The target was a bacterial polynucleotide kinase.

Target sequence: MNKTIFVDIDGTIFKQKANLSDVFNEDLEILPGVKEAFDSWNWKGYRIIITTGRKESTREATERSLKSAGLFWDHLLMGLDAGGQRIVINDHNPHYPANKTARSFEVGRDEGFGEDLINV

Starting minibinder sequence: MEEREVEELLEALARGELDPGERREVAFRIISILSKYLGPPPPRFVERVAALAASDTEEGAEDLLFLLQRSFEEAKYVARRRAR

The predicted pose of the binder on its target:
Amino acid sequence: MNKTIFVDIDGTIFKQKANLSDVFNEDLEILPGVKEAFDSWNWKGYRIIITTGRKESTREATERSLKSAGLFWDHLLMGLDAGGQRIVINDHNPHYPANKTARSFEVGRDEGFGEDLINV
Amino acid sequence: MEEREVEELLEALARGELDPGERREVAFRIISILSKYLGPPPPRFVERVAALAASDTEEGAEDLLFLLQRSFEEAKYVARRRAR
Repeated sequence: MNKTIFVDIDGTIFKQKANLSDVFNEDLEILPGVKEAFDSWNWKGYRIIITTGRKESTREATERSLKSAGLFWDHLLMGLDAGGQRIVINDHNPHYPANKTARSFEVGRDEGFGEDLINV
Repeated sequence: MEEREVEELLEALARGELDPGERREVAFRIISILSKYLGPPPPRFVERVAALAASDTEEGAEDLLFLLQRSFEEAKYVARRRAR
């Protein structure tokens, strides 16, 4: 089944940093399971949309960090509110009432991904 | 897995000397090898690879190489788990 993944950066892909300038000048620690998940998702043909509260002005630095970490993604959506909810609204097909069209996962900050996300 | 063959095919892509048809053939050969470990890729993955192979931009060529390198790493990971 084709899927679109929305995935956050700080605390989710990379270990959460205390200092905003860390975006530009430090090696970012990729969290466990994240690289494996991206590789699995890409082979499955899932679209990967990275969503972040980081500002658009940091786009180039952010993309360099993601590529340096060995990740391949489709779109980077920046400038979202930090600390706000991410709410997904999708339509339901009444001919297939058991099919879920919106799913959500909340990971612990800096914990990385388990098999449930790698194999989604 | 034919790891040496995949490495050579990736090197051929990295040299940047292939025309779009050659890039497509090399990319599909890589996919064929990797699918023995990862299972057949869905049409969407194949279409993405074909589109990148057809791209006449430096970005498209880099993206094709990067995507296939990551797929190779996943296949090696799967192959090593089978060997244990």

The structures and effects described here all came from computational models, and none was tested by experiment.

The first mutant carried Leu34Ala, in the binder's second helix, and its predicted binding was impaired relative to the starting design. Neither protein could be placed on the target with confidence, so the loss could not be traced to a contact. Alanine removes most of leucine's nonpolar surface, which may matter within a helical bundle as well as at an interface. The starting design remained the current lead.

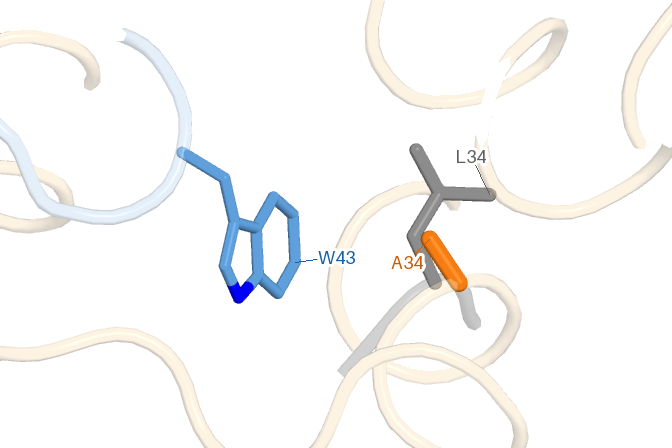
Leu34Ala is shown near the target's Trp43, with the old side chain in gray, the new one in orange and the target in blue. Only one of the repeated predictions is pictured each time, with dashes for its possible hydrogen bonds; the text goes by what most predictions agree on, which may be fewer bonds.

For the Leu52Ile mutant, altered in the third helix, binding was expected to be on par with the current lead's. The docking stayed uncertain. Isoleucine preserves leucine's size and hydrophobicity, which may explain the indifference, and the change was not kept.

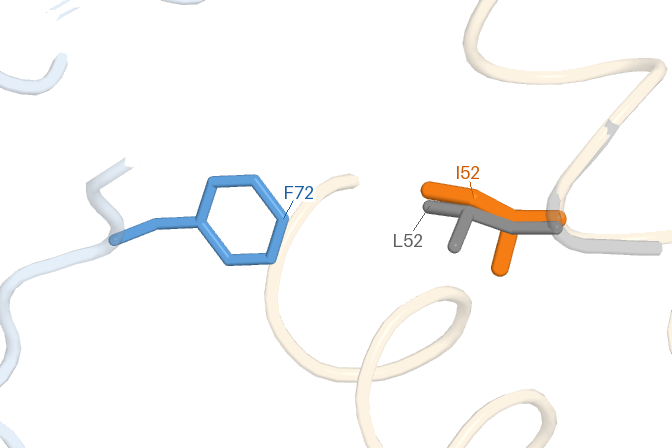
Leu52Ile is shown with the target's Phe72.

At the same position, Leu52Asp seemed to hurt predicted binding. Again there was no dependable pose to interpret. Since isoleucine had been tolerated and a short, charged side chain was not, position 52 appeared to prefer nonpolar character.

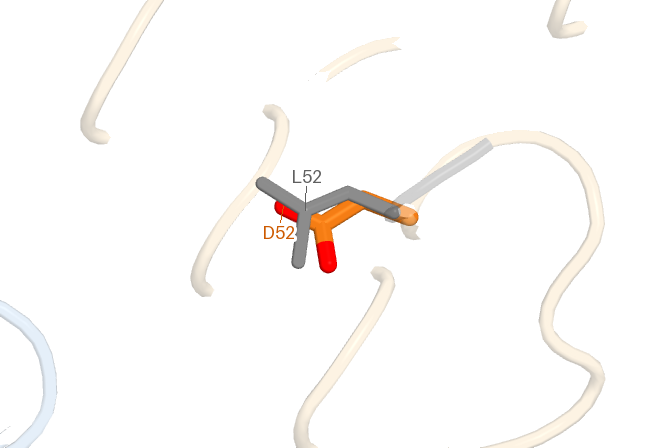
Leu52Asp is shown with the old binder overlaid on the new pose and no target residue near enough to draw.

In the Arg70Tyr mutant, the binder's modelled hold on the target was weaker. A flexible cation in the fourth helix had given way to a rigid aromatic ring, but with the binder's placement unresolved, no contact could account for the result.

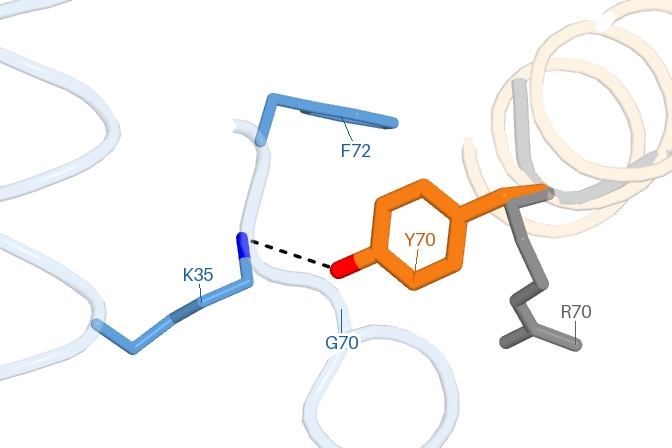
Arg70Tyr is shown with the target's Lys35, Gly70 and Phe72, the old binder being overlaid on the new pose.

Predicted binding was impaired in the Phe66Gln mutant, also altered in the fourth helix. This change traded a hydrophobic ring for a polar amide. Lost nonpolar surface was a possible cause, although the models again offered no reliable geometry against which to check it.

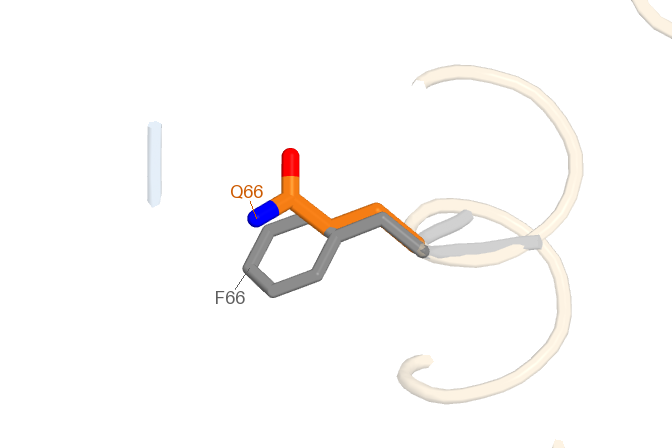
Phe66Gln is shown with the old binder superposed on the new pose and no target residue within drawing range.

For the Glu74Tyr mutant, binding was expected to be far stronger than the current lead's. The binder now adopted a well-defined pose, in which the new tyrosine on its fourth helix lay against Asp39, Ser40 and Trp43 of a target helix and formed a hydrogen bond with Ser40. Tyrosine plausibly suited this patch because it offered a broad ring to the tryptophan while retaining a polar group. The change also removed a negative charge that might have been repelled by the target's Asp39. This mutant became the current lead.

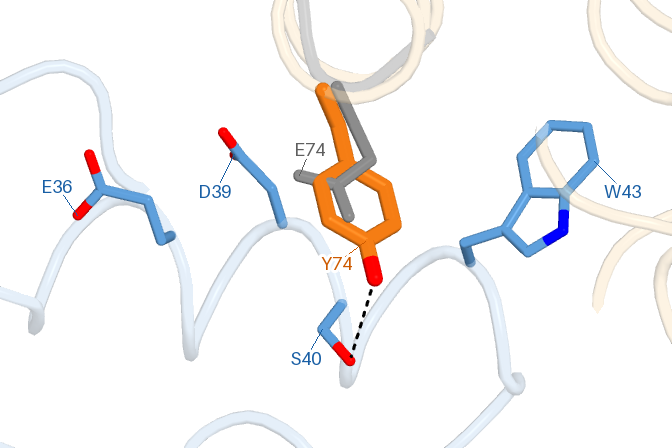
Glu74Tyr is shown with the target's Glu36, Asp39, Ser40 and Trp43.

The Arg70His change, made on this new background, seemed to hurt predicted binding severely. The binder's arginine had rested against the target's Lys35, Asp39 and Gly70, forming a salt bridge with Asp39 and a hydrogen bond to the Gly70 backbone, though it also brought its charge close to that of Lys35. Histidine kept the packing and the backbone hydrogen bond but lost the salt bridge. Relief from the like charge evidently did not compensate, perhaps because the ring occupied the site without giving Asp39 a polar partner.

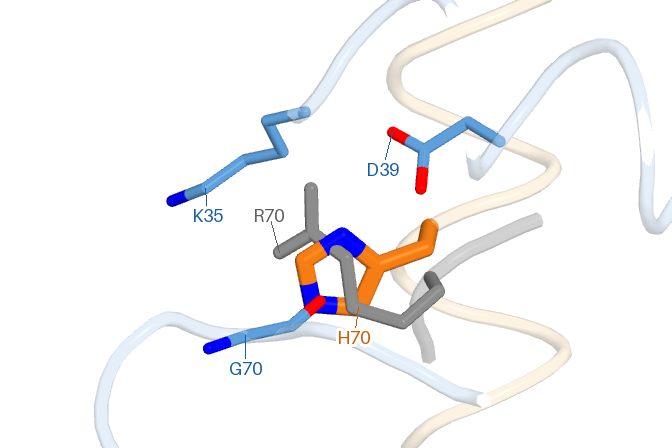
Arg70His is shown with the target's Lys35, Asp39 and Gly70.

In the Leu38Lys mutant, the computed hold on the target was much weaker. Leu38, in the binder's second helix, had packed against the target's Trp43, and lysine still touched that residue. The contacts alone therefore did not explain the loss. One reasonable inference was that a charged, flexible chain covered the indole less favorably than a compact hydrocarbon and paid a price for being partly shielded from water.

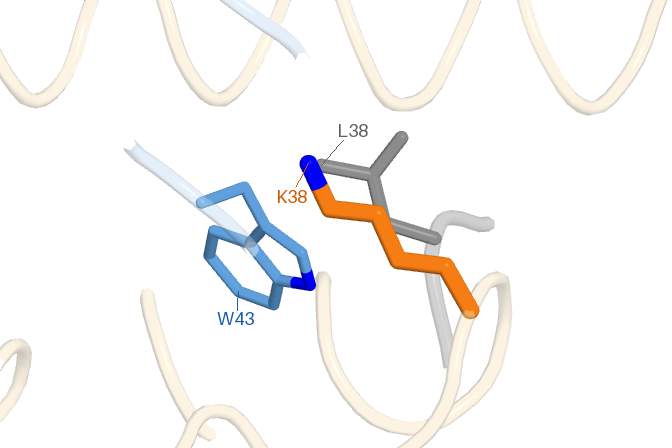
Leu38Lys is shown beside the target's Trp43.

Modelled binding was impaired in the Phe66Met mutant. The binder's phenylalanine had lain across Gly70, Leu71 and Phe72 in a target loop, whereas methionine reached Gly70 and Phe72 but not Leu71. Elsewhere, the binder's Asp63 gained a salt bridge with the target's Lys67, and the binder's Arg48 moved away from the like charge of the target's Arg47. These apparently favorable shifts were not enough, which suggested that the flexible methionine fitted the loop less well. The lead kept its phenylalanine.

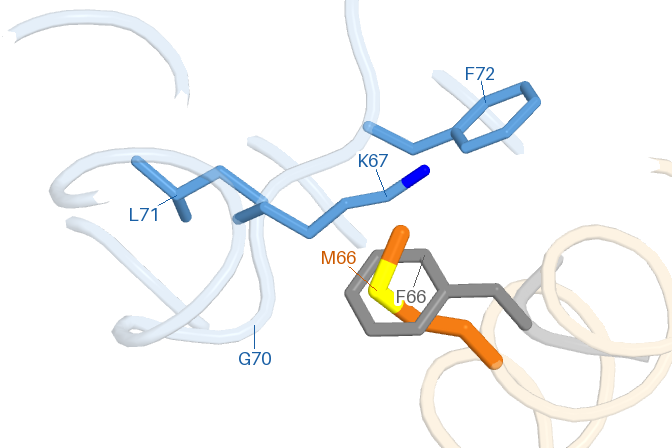
Phe66Met is shown with the target's Lys67, Gly70, Leu71 and Phe72.

For the Leu38Phe mutant, binding was expected to be far weaker than the current lead's. Where leucine had packed against the target's Trp43, phenylalanine left the binder without a well-defined pose. Taken with the lysine result, this suggested that position 38 needed the right shape as well as hydrophobicity, and that a ring was too bulky or too rigid.

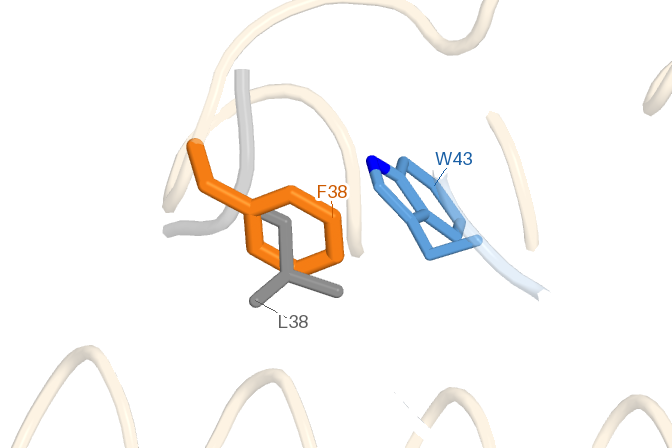
Leu38Phe is shown with the target's Trp43.

The Arg70Ser change seemed to help predicted binding. Serine gave up the arginine's salt bridge and its contacts with the target's Lys35 and Gly70, and instead formed hydrogen bonds with the target's Asp39 and Asn42. The binder's Phe66 also lost its packing against the target's Gly70, Leu71 and Phe72, so the gain came despite a sacrifice nearby. The salt bridge was thus dispensable. A small hydroxyl-bearing side chain apparently satisfied Asp39 at close range without placing a positive charge beside Lys35, whereas the rings of histidine and tyrosine may have been too cumbersome. This mutant became the current lead, carrying Ser70 and Tyr74.

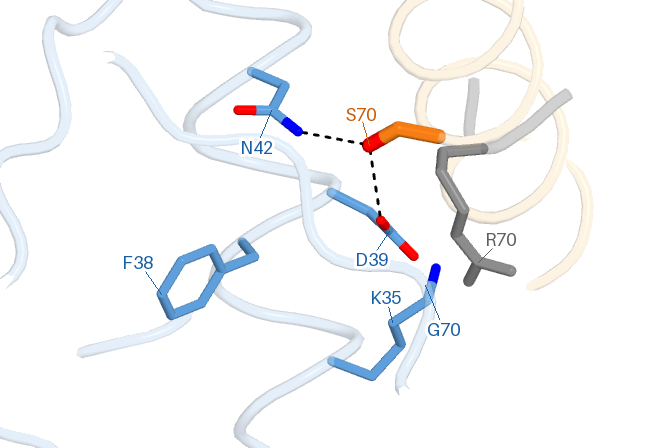
Arg70Ser is shown with the target's Lys35, Phe38, Asp39, Asn42 and Gly70.

When Leu34Ala was introduced into this lead, the binder's modelled hold on the target was essentially unchanged. Both leucine and alanine touched the target's Trp43, so the larger side chain seemed to add little here. The same change had been unfavorable in the starting design, a reminder that the effect of a substitution can depend on its background. Leucine was retained.

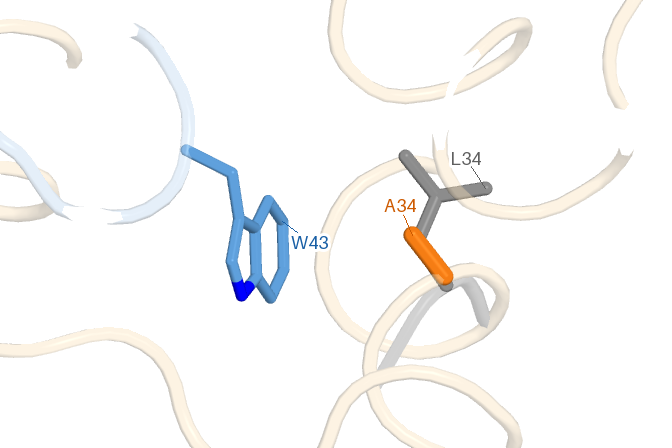
Leu34Ala is shown beside the target's Trp43.

Predicted binding was about the same in the Leu38Ile mutant. Isoleucine took over the leucine's contact with the target's Trp43. In contrast to lysine and phenylalanine, it preserved both the volume and the aliphatic character of the original, which appeared to be what this position required. It offered no advantage and was not adopted.

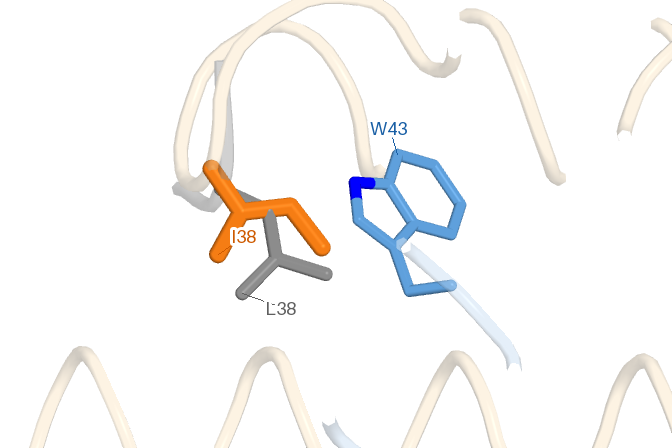
Leu38Ile is shown against the target's Trp43.

For the Phe45Leu mutant, binding was expected to match the current lead's. Phe45, in the binder's third helix, had packed against the target's Asn42 and Trp43, and leucine kept only the tryptophan contact. Neither aromaticity nor the contact with Asn42 therefore seemed essential. The lead stayed as it was.

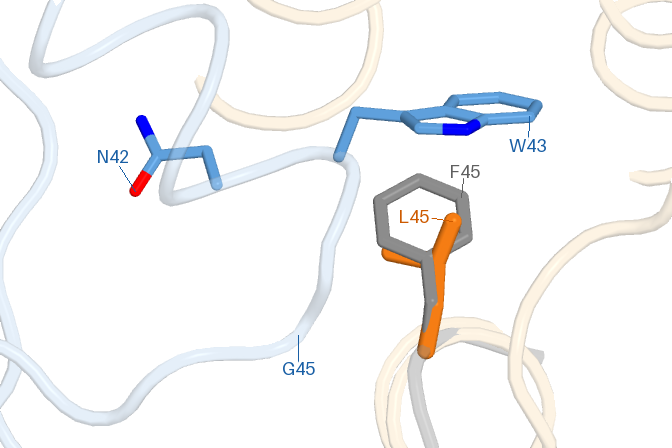
Phe45Leu is shown with the target's Asn42, Trp43 and Gly45.

The Phe45Asp change seemed to do great harm to predicted binding. With the phenylalanine that had covered the target's Asn42 and Trp43 gone, the binder could no longer be docked reliably. Aspartate resembles leucine in outline but carries a charge, so the contrast between them pointed to a need for nonpolar surface. A carboxylate would be costly to bury against the indole.

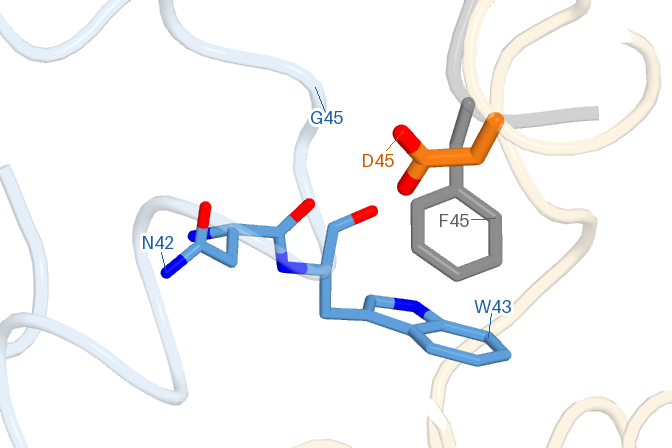
Phe45Asp is shown with the target's Asn42, Trp43 and Gly45.

In the Ser35Glu mutant, the computed hold on the target was unchanged. Ser35, in the binder's second helix, had only grazed the target's Trp43, and the longer glutamate made fuller contact with it. That contact brought no evident benefit. The tolerance of a charge suggested that this position lay at the rim of the interface, where a carboxylate could remain in water. The change was not carried forward.

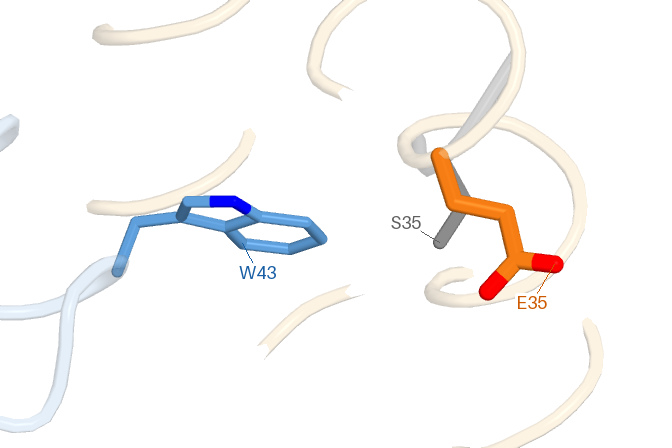
Ser35Glu is shown near the target's Trp43.

Modelled binding was impaired in the Leu34Met mutant. Methionine packed against the target's Trp43 as leucine had, but the binder's Arg44 lost its hydrogen bond to the backbone of the target's Gly45 and its packing against the target's Arg47. Because alanine had been tolerated in this same lead, a shortage of hydrophobic surface was an unlikely cause. The longer chain may instead have nudged the binder enough to disturb contacts some distance away.

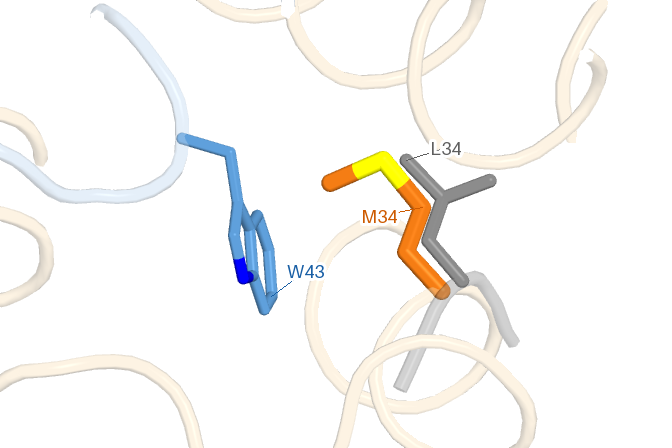
Leu34Met is shown with the target's Trp43.

For the Phe66Ile mutant, binding was expected to be far stronger than the current lead's. Since the arrival of Ser70, the binder's Phe66 had touched only the target's Lys67. Isoleucine kept that contact and restored packing against the target's Gly70, Leu71 and Phe72. In addition, the binder's Leu52 came to rest on Phe72, and the binder's Glu59 and Asp63 formed salt bridges with Lys67. A compact, branched hydrocarbon apparently let this part of the binder settle against the loop. Polar glutamine and flexible methionine had both been unfavorable here, although each had been tried in an earlier background. This mutant became the current lead.

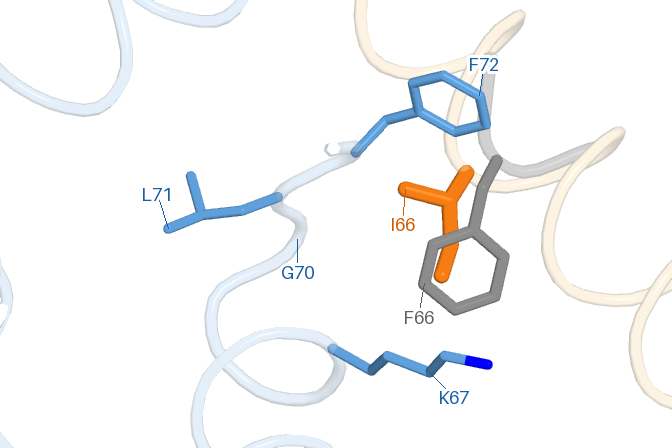
Phe66Ile is shown with the target's Lys67, Gly70, Leu71 and Phe72.

The Phe45Met change seemed to do little to predicted binding. Like leucine before it, methionine maintained contact with the target's Trp43 and gave up Asn42, while the binder's Ile31 gained a contact with the tryptophan. The result supported the view that position 45 accepted nonpolar side chains of varied shape. Phenylalanine was retained.

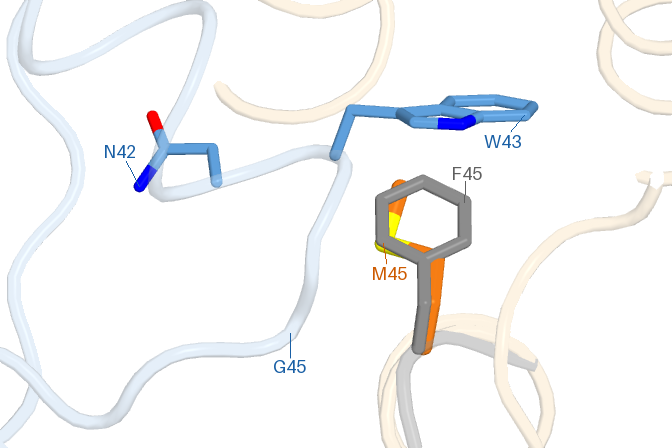
Phe45Met is shown with the target's Asn42, Trp43 and Gly45.

The best design overall combined Glu74Tyr, Arg70Ser and Phe66Ile, all in the fourth helix. It had a confidently modelled interface and was predicted to bind far better than the starting design.

Final sequence: MEEREVEELLEALARGELDPGERREVAFRIISILSKYLGPPPPRFVERVAALAASDTEEGAEDLLILLQSSFEYAKYVARRRAR

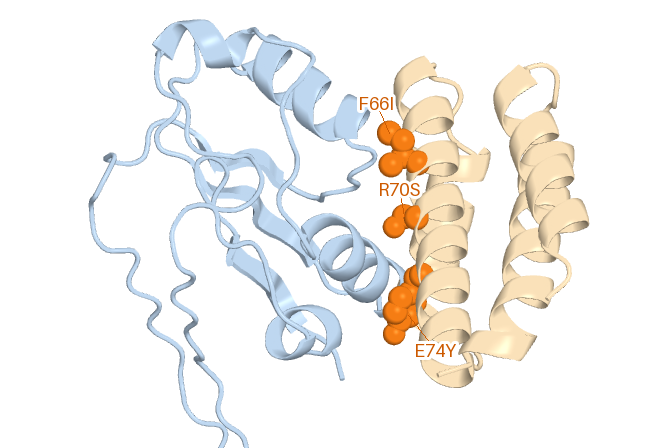
The final complex is shown with the target in pale blue, the binder in pale orange and the side chains that differ from the start as orange spheres.

The predictions favored a binder that surrounded the target's Trp43 with largely nonpolar side chains. Tyrosine at binder position 74 lay against that residue and the neighboring Asp39 and Ser40, although its hydrogen bond to Ser40 was absent from the final model. Position 38 called for leucine or isoleucine, and position 45 accepted phenylalanine, leucine or methionine. Positions 34 and 35 were less demanding in the docked binder, tolerating alanine and glutamate respectively.

A second hydrophobic patch, the target loop from Gly70 to Phe72, was best met by isoleucine at binder position 66, with the binder's Leu52 and Leu67 also resting on Phe72. Between the patches, the models favored a small serine at position 70, hydrogen-bonded to the target's Asp39 and Asn42. Salt bridges completed the interface, though none was tested by changing its binder residue. The binder's Glu59, Glu62 and Asp63 paired with the target's Lys67, its Arg48 with the target's Asp74, and its Arg81 with the target's Glu115.

The predictions argued against lysine or phenylalanine at binder position 38, aspartate at 45 or 52, histidine or tyrosine at 70, glutamine or methionine at 66, and methionine at 34. On the whole, they favored well-fitted hydrophobic side chains at the two patches, a small polar residue between them, and complementary charges at the edges.